The target was a putative nickel-responsive regulator from the PVC group: MSELVRFTVSIEQPLFEQLENLVESSEYANRSEFIRDLIRSKVVAQEWQTDKVLLGTISILYDHHARGLSERLIHHQHHFCGSVMATTHVHLDEHLCAEMIMVRGRGKEISALVDRLGREKGVYHSSLAAGTTGDAVVQSEHGSGAHHKH

The starting design was an 82-residue minibinder: SPELADRFVARLERFLRERFGADEVEVRLVDGFTVEIRDGTILVVEVPELDDDELQALVLERMFRFIRSVIREAARRRRRRR

Co-folded model of the target and the binder:
């Protein structure tokens, strides 16, 4: 049985107008759903600083003709403490590759992998889309279905 | 889930053919999924099969969004090179 808590906040009118604009341009049915999801996103961001296993989406942009770069990128992934779940490789032109690497691991370890990939000579860009991935997938322990309910 | 993988492949093929024209896209299903576009763009996609359907659906959606984003950026870069 879930209980709802009601509370009131005061915010400046210009900020409220921004909130309304965000809700209207979103897929959320109402303001309450939007706000609840914002709160969940913040909770997930805090969990990124913990020992919990999370899902991360790493994007890199690099020169695939840089000497030895592909081997060094694979080396970092091979020594990653978590698991690489999926990769997508887009060859954009003779020198430019975009690659997505989806990983499962602890937030600090994922962040370190992003950092190591980005430091390699020939990598133009490295980023982590943890907030987007973590917000959508991370379930609380009570949602697992492996425990006693009722 | 093979059904989720099949739907992802169909969705991606449709997006690419609509974007580039049906005659410009060649698809090969060899140890994964490879798409070759006549402008020299090559996509190599490992389509995961995961036991958890919710996780698989999330991974596939992220893969699609990545590919779409990269294709849009590639089009922007080609305009600059002219």
């Amino acid at each position: 049985m879930s209980e709802l808590v009601r509370f009131t906040v005061s915010i400046e009118q210009p900020l409220f107008e921004q909130l309304e604009n965000l809700v209207e341009s979103s897929e959320y049915a109402n303001r309450s759903e939007f706000i609840r999801d914002l709160i969940r996103s913040k909770v997930v961001a805090q969990e990124w600083q913990t020992d919990k296993v999370l899902l991360g989406t790493i994007s890199i942009l690099y020169d695939h003709h840089a000497r030895g770069l592909s081997e060094r990128l694979i080396h970092h992934q091979h020594h990653f403490c978590g698991s690489v779940m999926a990769t997508t490789h887009v060859h954009l032109d003779e020198h430019l590759c975009a690659e997505m690497i989806m990983v499962r691991g602890r937030g600090k370890e994922i962040s370190a992998l992003v950092d190591r990939l980005g430091r390699e000579k020939g990598v133009y860009h490295s980023s982590l889309a943890a907030g987007t991935t973590g917000d959508a997938v991370v379930q609380s322990e009570h949602g697992s279905g492996a425990h006693h309910k009722h | 889930s093979p059904e989720l993988a099949d739907r992802f492949v169909a969705r991606l093929e449709r997006f690419l053919r609509e974007r580039f024209g049906a005659d410009e896209v060649e698809v090969r299903l060899v140890d994964g999924f490879t798409v070759e576009i006549r402008d020299g763009t090559i996509l190599v996609v490992e389509v995961p099969e995961l036991d958890d359907d919710e996780l698989q659906a999330l991974v596939l959606e992220r893969m699609f969004r990545f590919i779409r984003s990269v294709i849009r950026e590639a089009a922007r870069r080609r305009r600059r090179r002219r």

The site lay on a target β-sheet. The binder's third strand paired with the sheet's edge at target His89 and His91, while its second helix covered a face that included target Leu55, Thr88, Val90, Met100 and Met102. All structures and binding effects here, however plausible, were computed rather than measured.

## Candidate 1

Leu58→Tyr changed a binder helix residue that rested against target Leu55. Predicted binding was improved, and this became the incumbent. Tyrosine kept that contact and reached target Met102, probably covering more hydrophobic surface. Elsewhere, binder Arg68 gained a salt bridge to target Glu27.

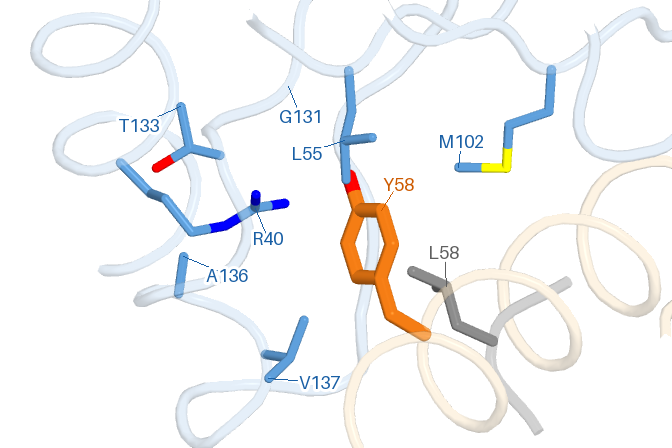
Leu58→Tyr, with the old side chain gray, the new one orange, and target residues including Leu55 and Met102 blue. In every panel, a dashed line is a polar contact in that particular model; the discussion ignores those that don't recur across predictions.

## Candidate 2

Glu46→Phe replaced a loop residue that now only grazed target Thr87. The edit was predicted to be damaging. Phe46 made a backbone hydrogen bond to Thr87, but binder Arg68 lost its salt bridge. The ring may have found little to bury against.

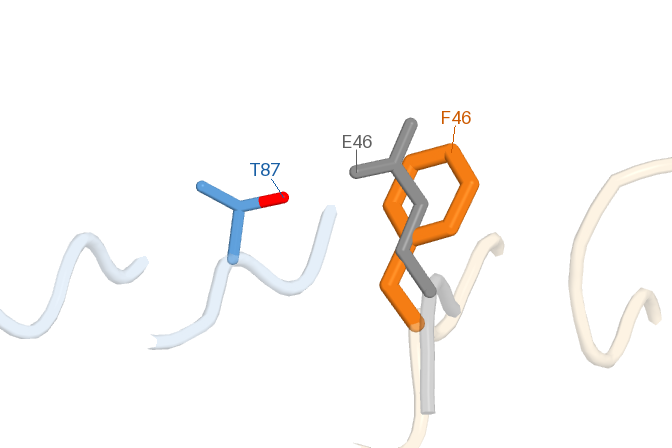
Glu46→Phe beside target Thr87.

## Candidate 3

Phe66→Tyr added a hydroxyl to a helix ring lying among target Ser59, Thr88, Ala98, Glu99 and Met100. Predicted binding was unchanged, so phenylalanine stayed. A new hydrogen bond to the Glu99 backbone perhaps offset lost contacts with Ser59 and Ala98.

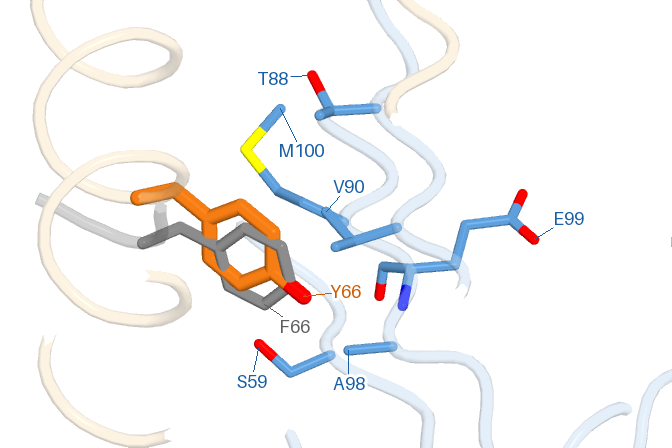
Phe66→Tyr among target Thr88, Glu99 and Met100.

## Candidate 4

Glu46→Arg reversed the charge of the loop residue skimming target Thr87. It was predicted to be tolerated but was not kept. Arginine remained just as peripheral. Binder Arg68 again lost its salt bridge, suggesting that this loss alone did not explain candidate 2.

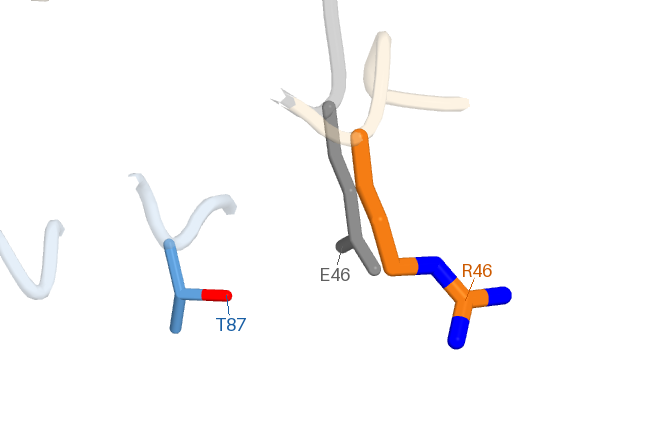
Glu46→Arg beside target Thr87.

## Candidate 5

Pro48→Ala removed a loop proline that sat against target Ala86. Predicted binding was reduced. Alanine instead touched target Met85 and formed a backbone hydrogen bond with it. Proline's rigid ring may have held the loop in a more useful shape.

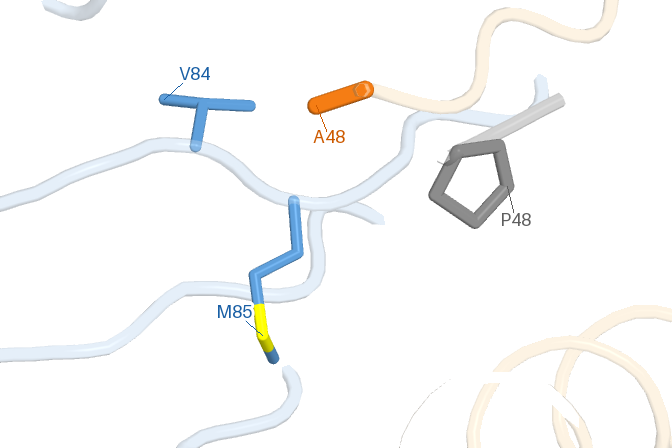
Pro48→Ala near target Val84 and Met85, with the old binder laid onto the new pose.

## Candidate 6

Tyr58→Arg exchanged the ring touching target Leu55 and Met102 for a flexible cation. This was predicted to diminish binding. Arginine only brushed target Asp135, and binder Leu55 parted from target Leu55. Uncovering the hydrophobic patch was the likely cost.

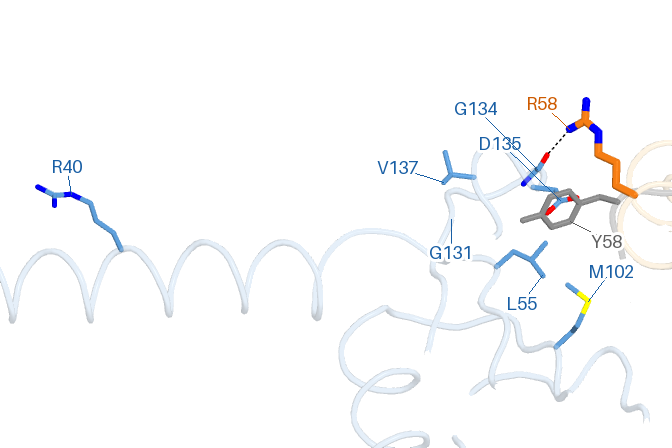
Tyr58→Arg with target Leu55, Met102 and Asp135.

## Candidate 7

Tyr58→Trp + Arg65→Ile + Val70→Glu altered the helix. Tyr58 touched target Leu55 and Met102, Arg65 had no lasting partner, and Val70 met target Val90, Leu92 and Ala98. Predicted binding was reduced. Trp58 retained only Met102, Glu70 only Ala98, and Ile65 stayed unengaged. A carboxylate in a nonpolar patch was a plausible cause, though the edits were not separated.

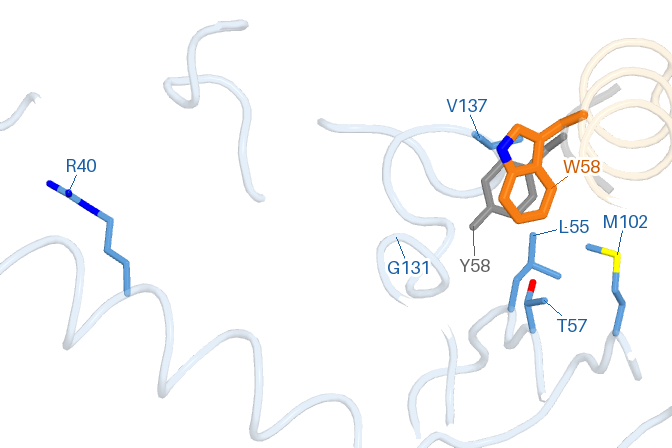
Tyr58→Trp with target Leu55 and Met102.

## Candidate 8

Val44→Ser changed a strand residue whose backbone paired with target His89. The edit was predicted to be tolerated, and the incumbent stood. Serine preserved the pairing, which presumably depended little on the side chain.

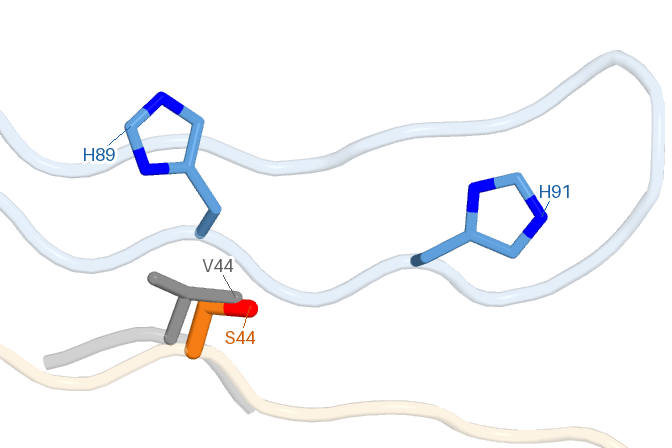
Val44→Ser beside target His89 and His91.

## Candidate 9

Val44→Glu + Val45→Thr changed the residue paired with target His89 and its neighbor, which scarcely reached target Thr88. Together they were predicted to boost binding, giving a new incumbent. Glu44 kept its pairing and leaned on target His91. Thr45 settled against Thr88, hydrogen-bonding to it and to the target Thr87 backbone. Closer contact along the edge probably helped, although neither edit was tested alone.

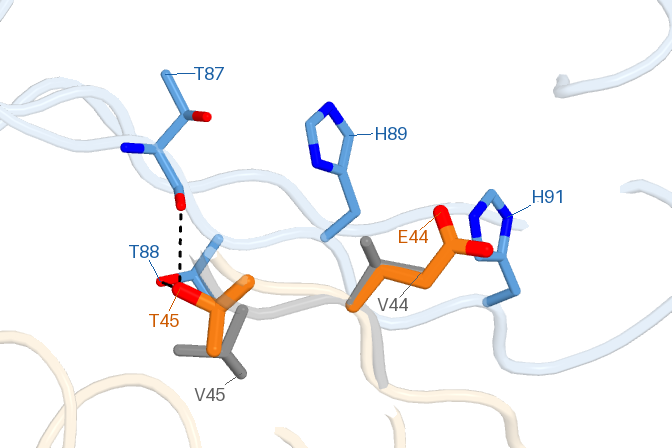
Val44→Glu + Val45→Thr along target Thr87, Thr88, His89 and His91.

## Candidate 10

Ile42→His + Phe66→Ile replaced a strand residue paired with and resting on target His91, and the ring over target Thr88, Ala98, Glu99 and Met100. Predicted binding was unchanged, and neither edit was kept. His42 retained only the pairing, while Ile66 touched target Thr57 and Met100. The binder shifted, and gains along the sheet's edge may have balanced helix contacts lost at target Met85 and Met102.

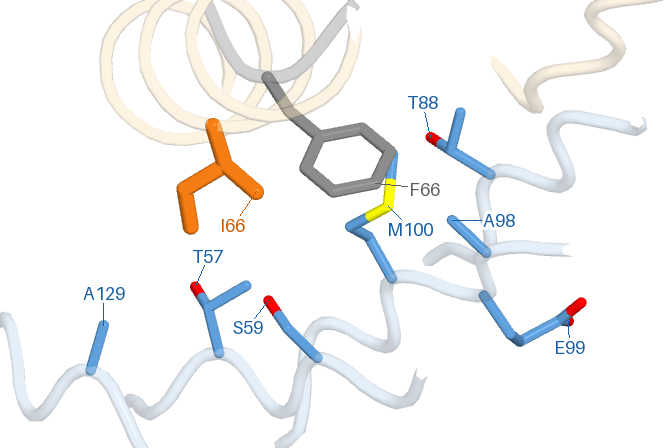
Phe66→Ile with target Thr57, Thr88 and Met100.

## Candidate 11

Met63→Trp enlarged a helix residue lying against target Met100. Predicted binding was sharply reduced. Tryptophan added contacts with target Ala86, Thr87 and Thr88, but binder Thr45, Leu55 and Tyr58 each lost an interaction. The rigid indole probably wedged the surrounding surfaces apart.

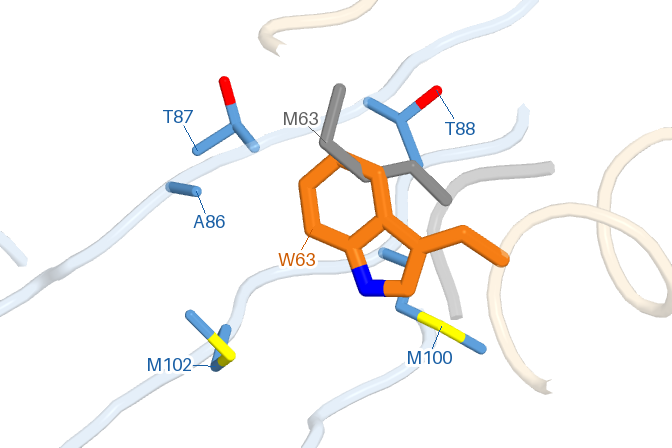
Met63→Trp against target Ala86, Thr87, Thr88 and Met100.

## Candidate 12

Ile42→Val + Glu44→Ser + Phe66→Trp shortened two strand side chains touching target His91 and enlarged the ring over target Thr88, Ala98, Glu99 and Met100. The combination was predicted to be advantageous and became the incumbent. Val42 and Ser44 kept only their backbone pairing. Trp66 held the old ring's contacts, reached target Val90 and hydrogen-bonded to target Ser59. A broad ring with a hydrogen-bond donor plausibly suited this partly polar surface, but its contribution was not isolated.

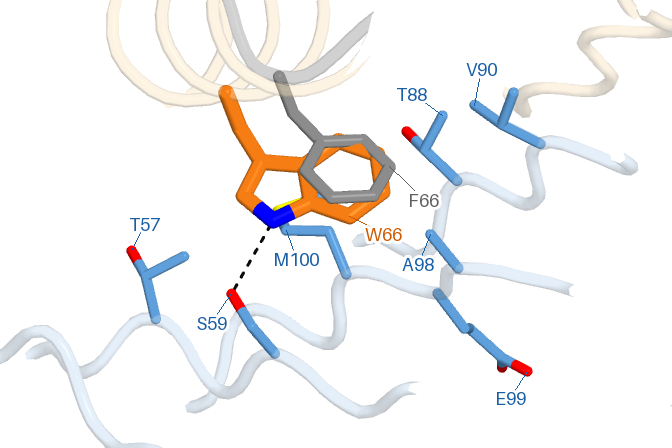
Phe66→Trp among target Ser59, Thr88, Val90 and Met100.

## Candidate 13

Thr41→Ile + Met63→Gln changed a strand residue skirting target Val90, His91 and Leu92, and the methionine now touching target Ala86 and Met100. The pair was predicted to be tolerated but was not adopted. Ile41 stayed marginal. Gln63, similar to methionine in size, kept Met100 and traded Ala86 for a hydrogen bond to target Thr88, possibly an even exchange.

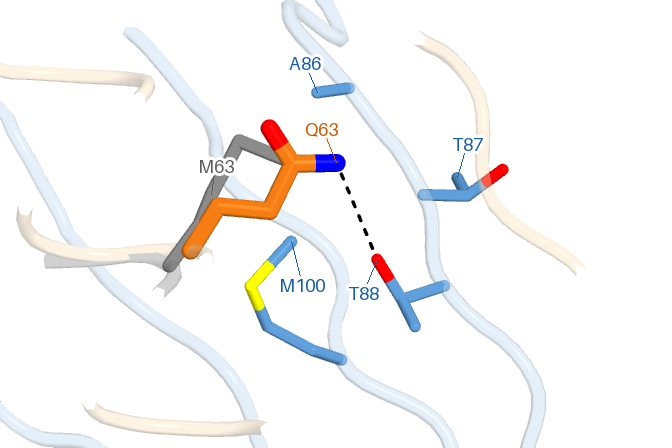
Met63→Gln with target Ala86, Thr88 and Met100.

## Candidate 14

Pro48→Leu + Glu54→Ala + Arg62→Phe replaced the proline on target Ala86, a helix residue without a stable partner, and the helix arginine on target Met102. These were predicted to be severely damaging. Leu48 made a backbone hydrogen bond to target Met85, Ala54 grazed target Val138, and Phe62 added target Thr57, while binder Thr45 and Leu55 lost packing. The echo of candidate 5 suggested that losing proline contributed, though the other edits could have too.

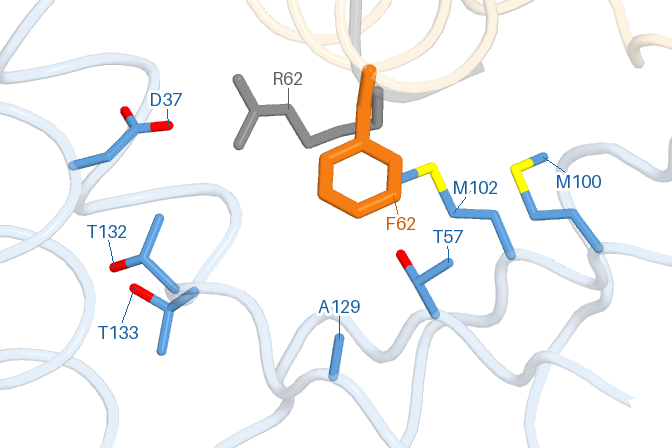
Arg62→Phe near target Thr57 and Met102.

## Candidate 15

Asp52→Glu lengthened a loop residue with no persistent target contact. Predicted binding was unchanged, and aspartate stayed. Glutamate just reached target Val137, probably too lightly to matter.

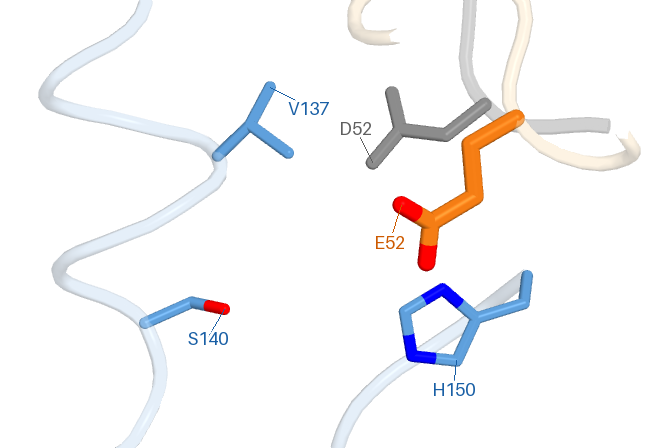
Asp52→Glu near target Val137.

## Candidate 16

Thr45→Leu replaced the strand residue that touched and hydrogen-bonded to target Thr88. The swap was predicted to be tolerated, leaving the incumbent in place. Leucine still lay against Thr88, suggesting that nonpolar contact could stand in for the hydrogen bond.

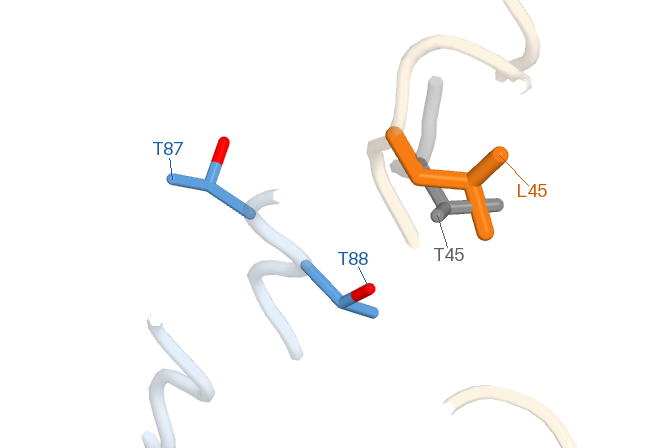
Thr45→Leu beside target Thr87 and Thr88.

## Candidate 17

Met63→Phe + Ala74→Leu enlarged two helix residues, the first on target Ala86 and Met100, the second at the fringe of target Leu92. They were predicted to diminish binding greatly. Leu74 remained peripheral. Phe63 added target Thr87 and Thr88, while binder Ile67 lost its contact with Thr88. As in candidate 11, crowding by a ring seemed likely, although this edit was not made alone.

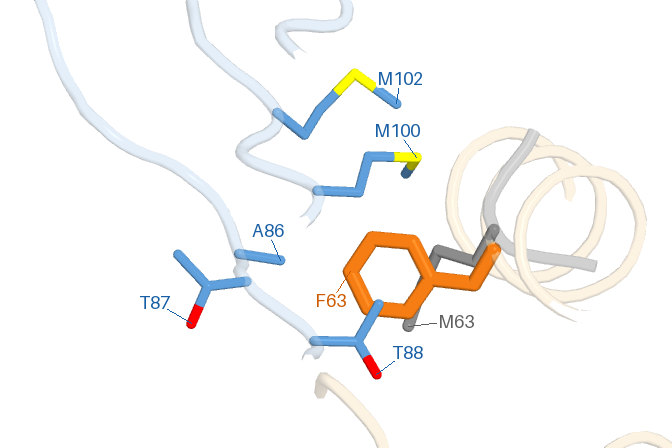
Met63→Phe against target Ala86, Thr87, Thr88 and Met100.

## Candidate 18

Arg62→Ser shortened the helix residue resting on target Met102. Predicted binding was unchanged, and arginine was retained. Serine still touched Met102 and binder Tyr58 joined it there, so the long, charged side chain appeared dispensable.

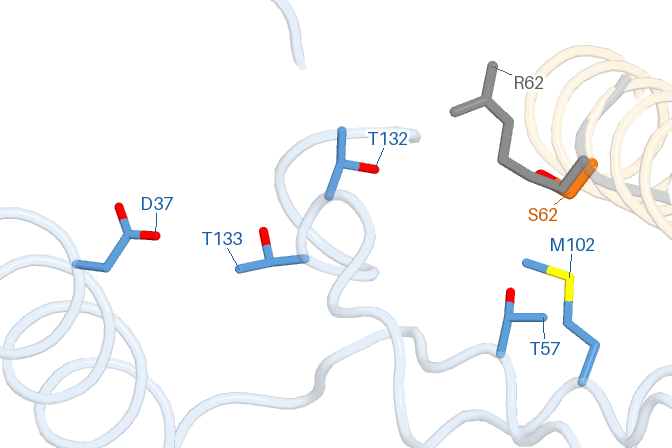
Arg62→Ser near target Thr57 and Met102.

## Candidate 19

Gly32→Phe + Met63→Gln changed a loop glycine with no regular target contact and the methionine on target Ala86 and Met100. Predicted binding was reduced. Gln63 behaved as in candidate 13 and Phe32 found no partner, so the contacts did not explain the result. Replacing glycine may have strained the binder's own loop.

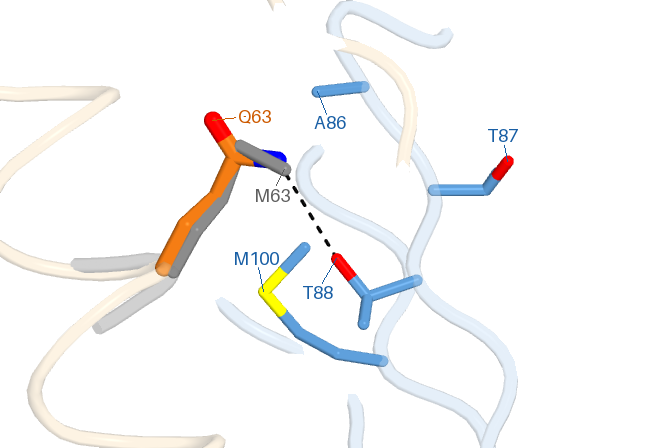
Met63→Gln with target Ala86, Thr88 and Met100.

## The resulting design

Candidate 12 was the best overall: SPELADRFVARLERFLRERFGADEVEVRLVDGFTVEIRDGTVLSTEVPELDDDELQAYVLERMFRWIRSVIREAARRRRRRR

It differed from the start by Ile42→Val + Val44→Ser + Val45→Thr + Leu58→Tyr + Phe66→Trp. Its predicted binding was greatly improved, and its interface was modelled with confidence.

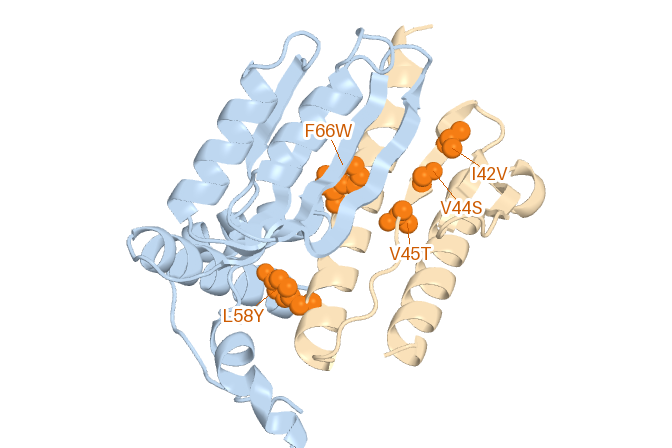
The final complex, with the target pale blue, the binder pale orange, and side chains that differ from the start as orange spheres.

The predictions favored a strand paired with the target's sheet edge and a helix covering its face. Binder positions 42 and 44 bonded to target His91 and His89 through their backbones and accepted varied side chains. Position 45 suited threonine or leucine against target Thr88, and the following loop did best with Pro48.

On the helix, the favored arrangement placed Tyr58 at target Leu55, a flexible residue such as methionine at 63 against target Met100, Trp66 between target Ser59 and Val90, and nonpolar Val70 by target Leu92 and Ala98. Binder positions 52 and 62 tolerated glutamate and serine, respectively.

The predictions argued most strongly against aromatic rings at binder position 63, despite their extra contacts. They also disfavored arginine at 58, phenylalanine at 46 and replacing Pro48. Glutamate at 70 and phenylalanine at 32 looked worth avoiding too, though each was seen only alongside other edits.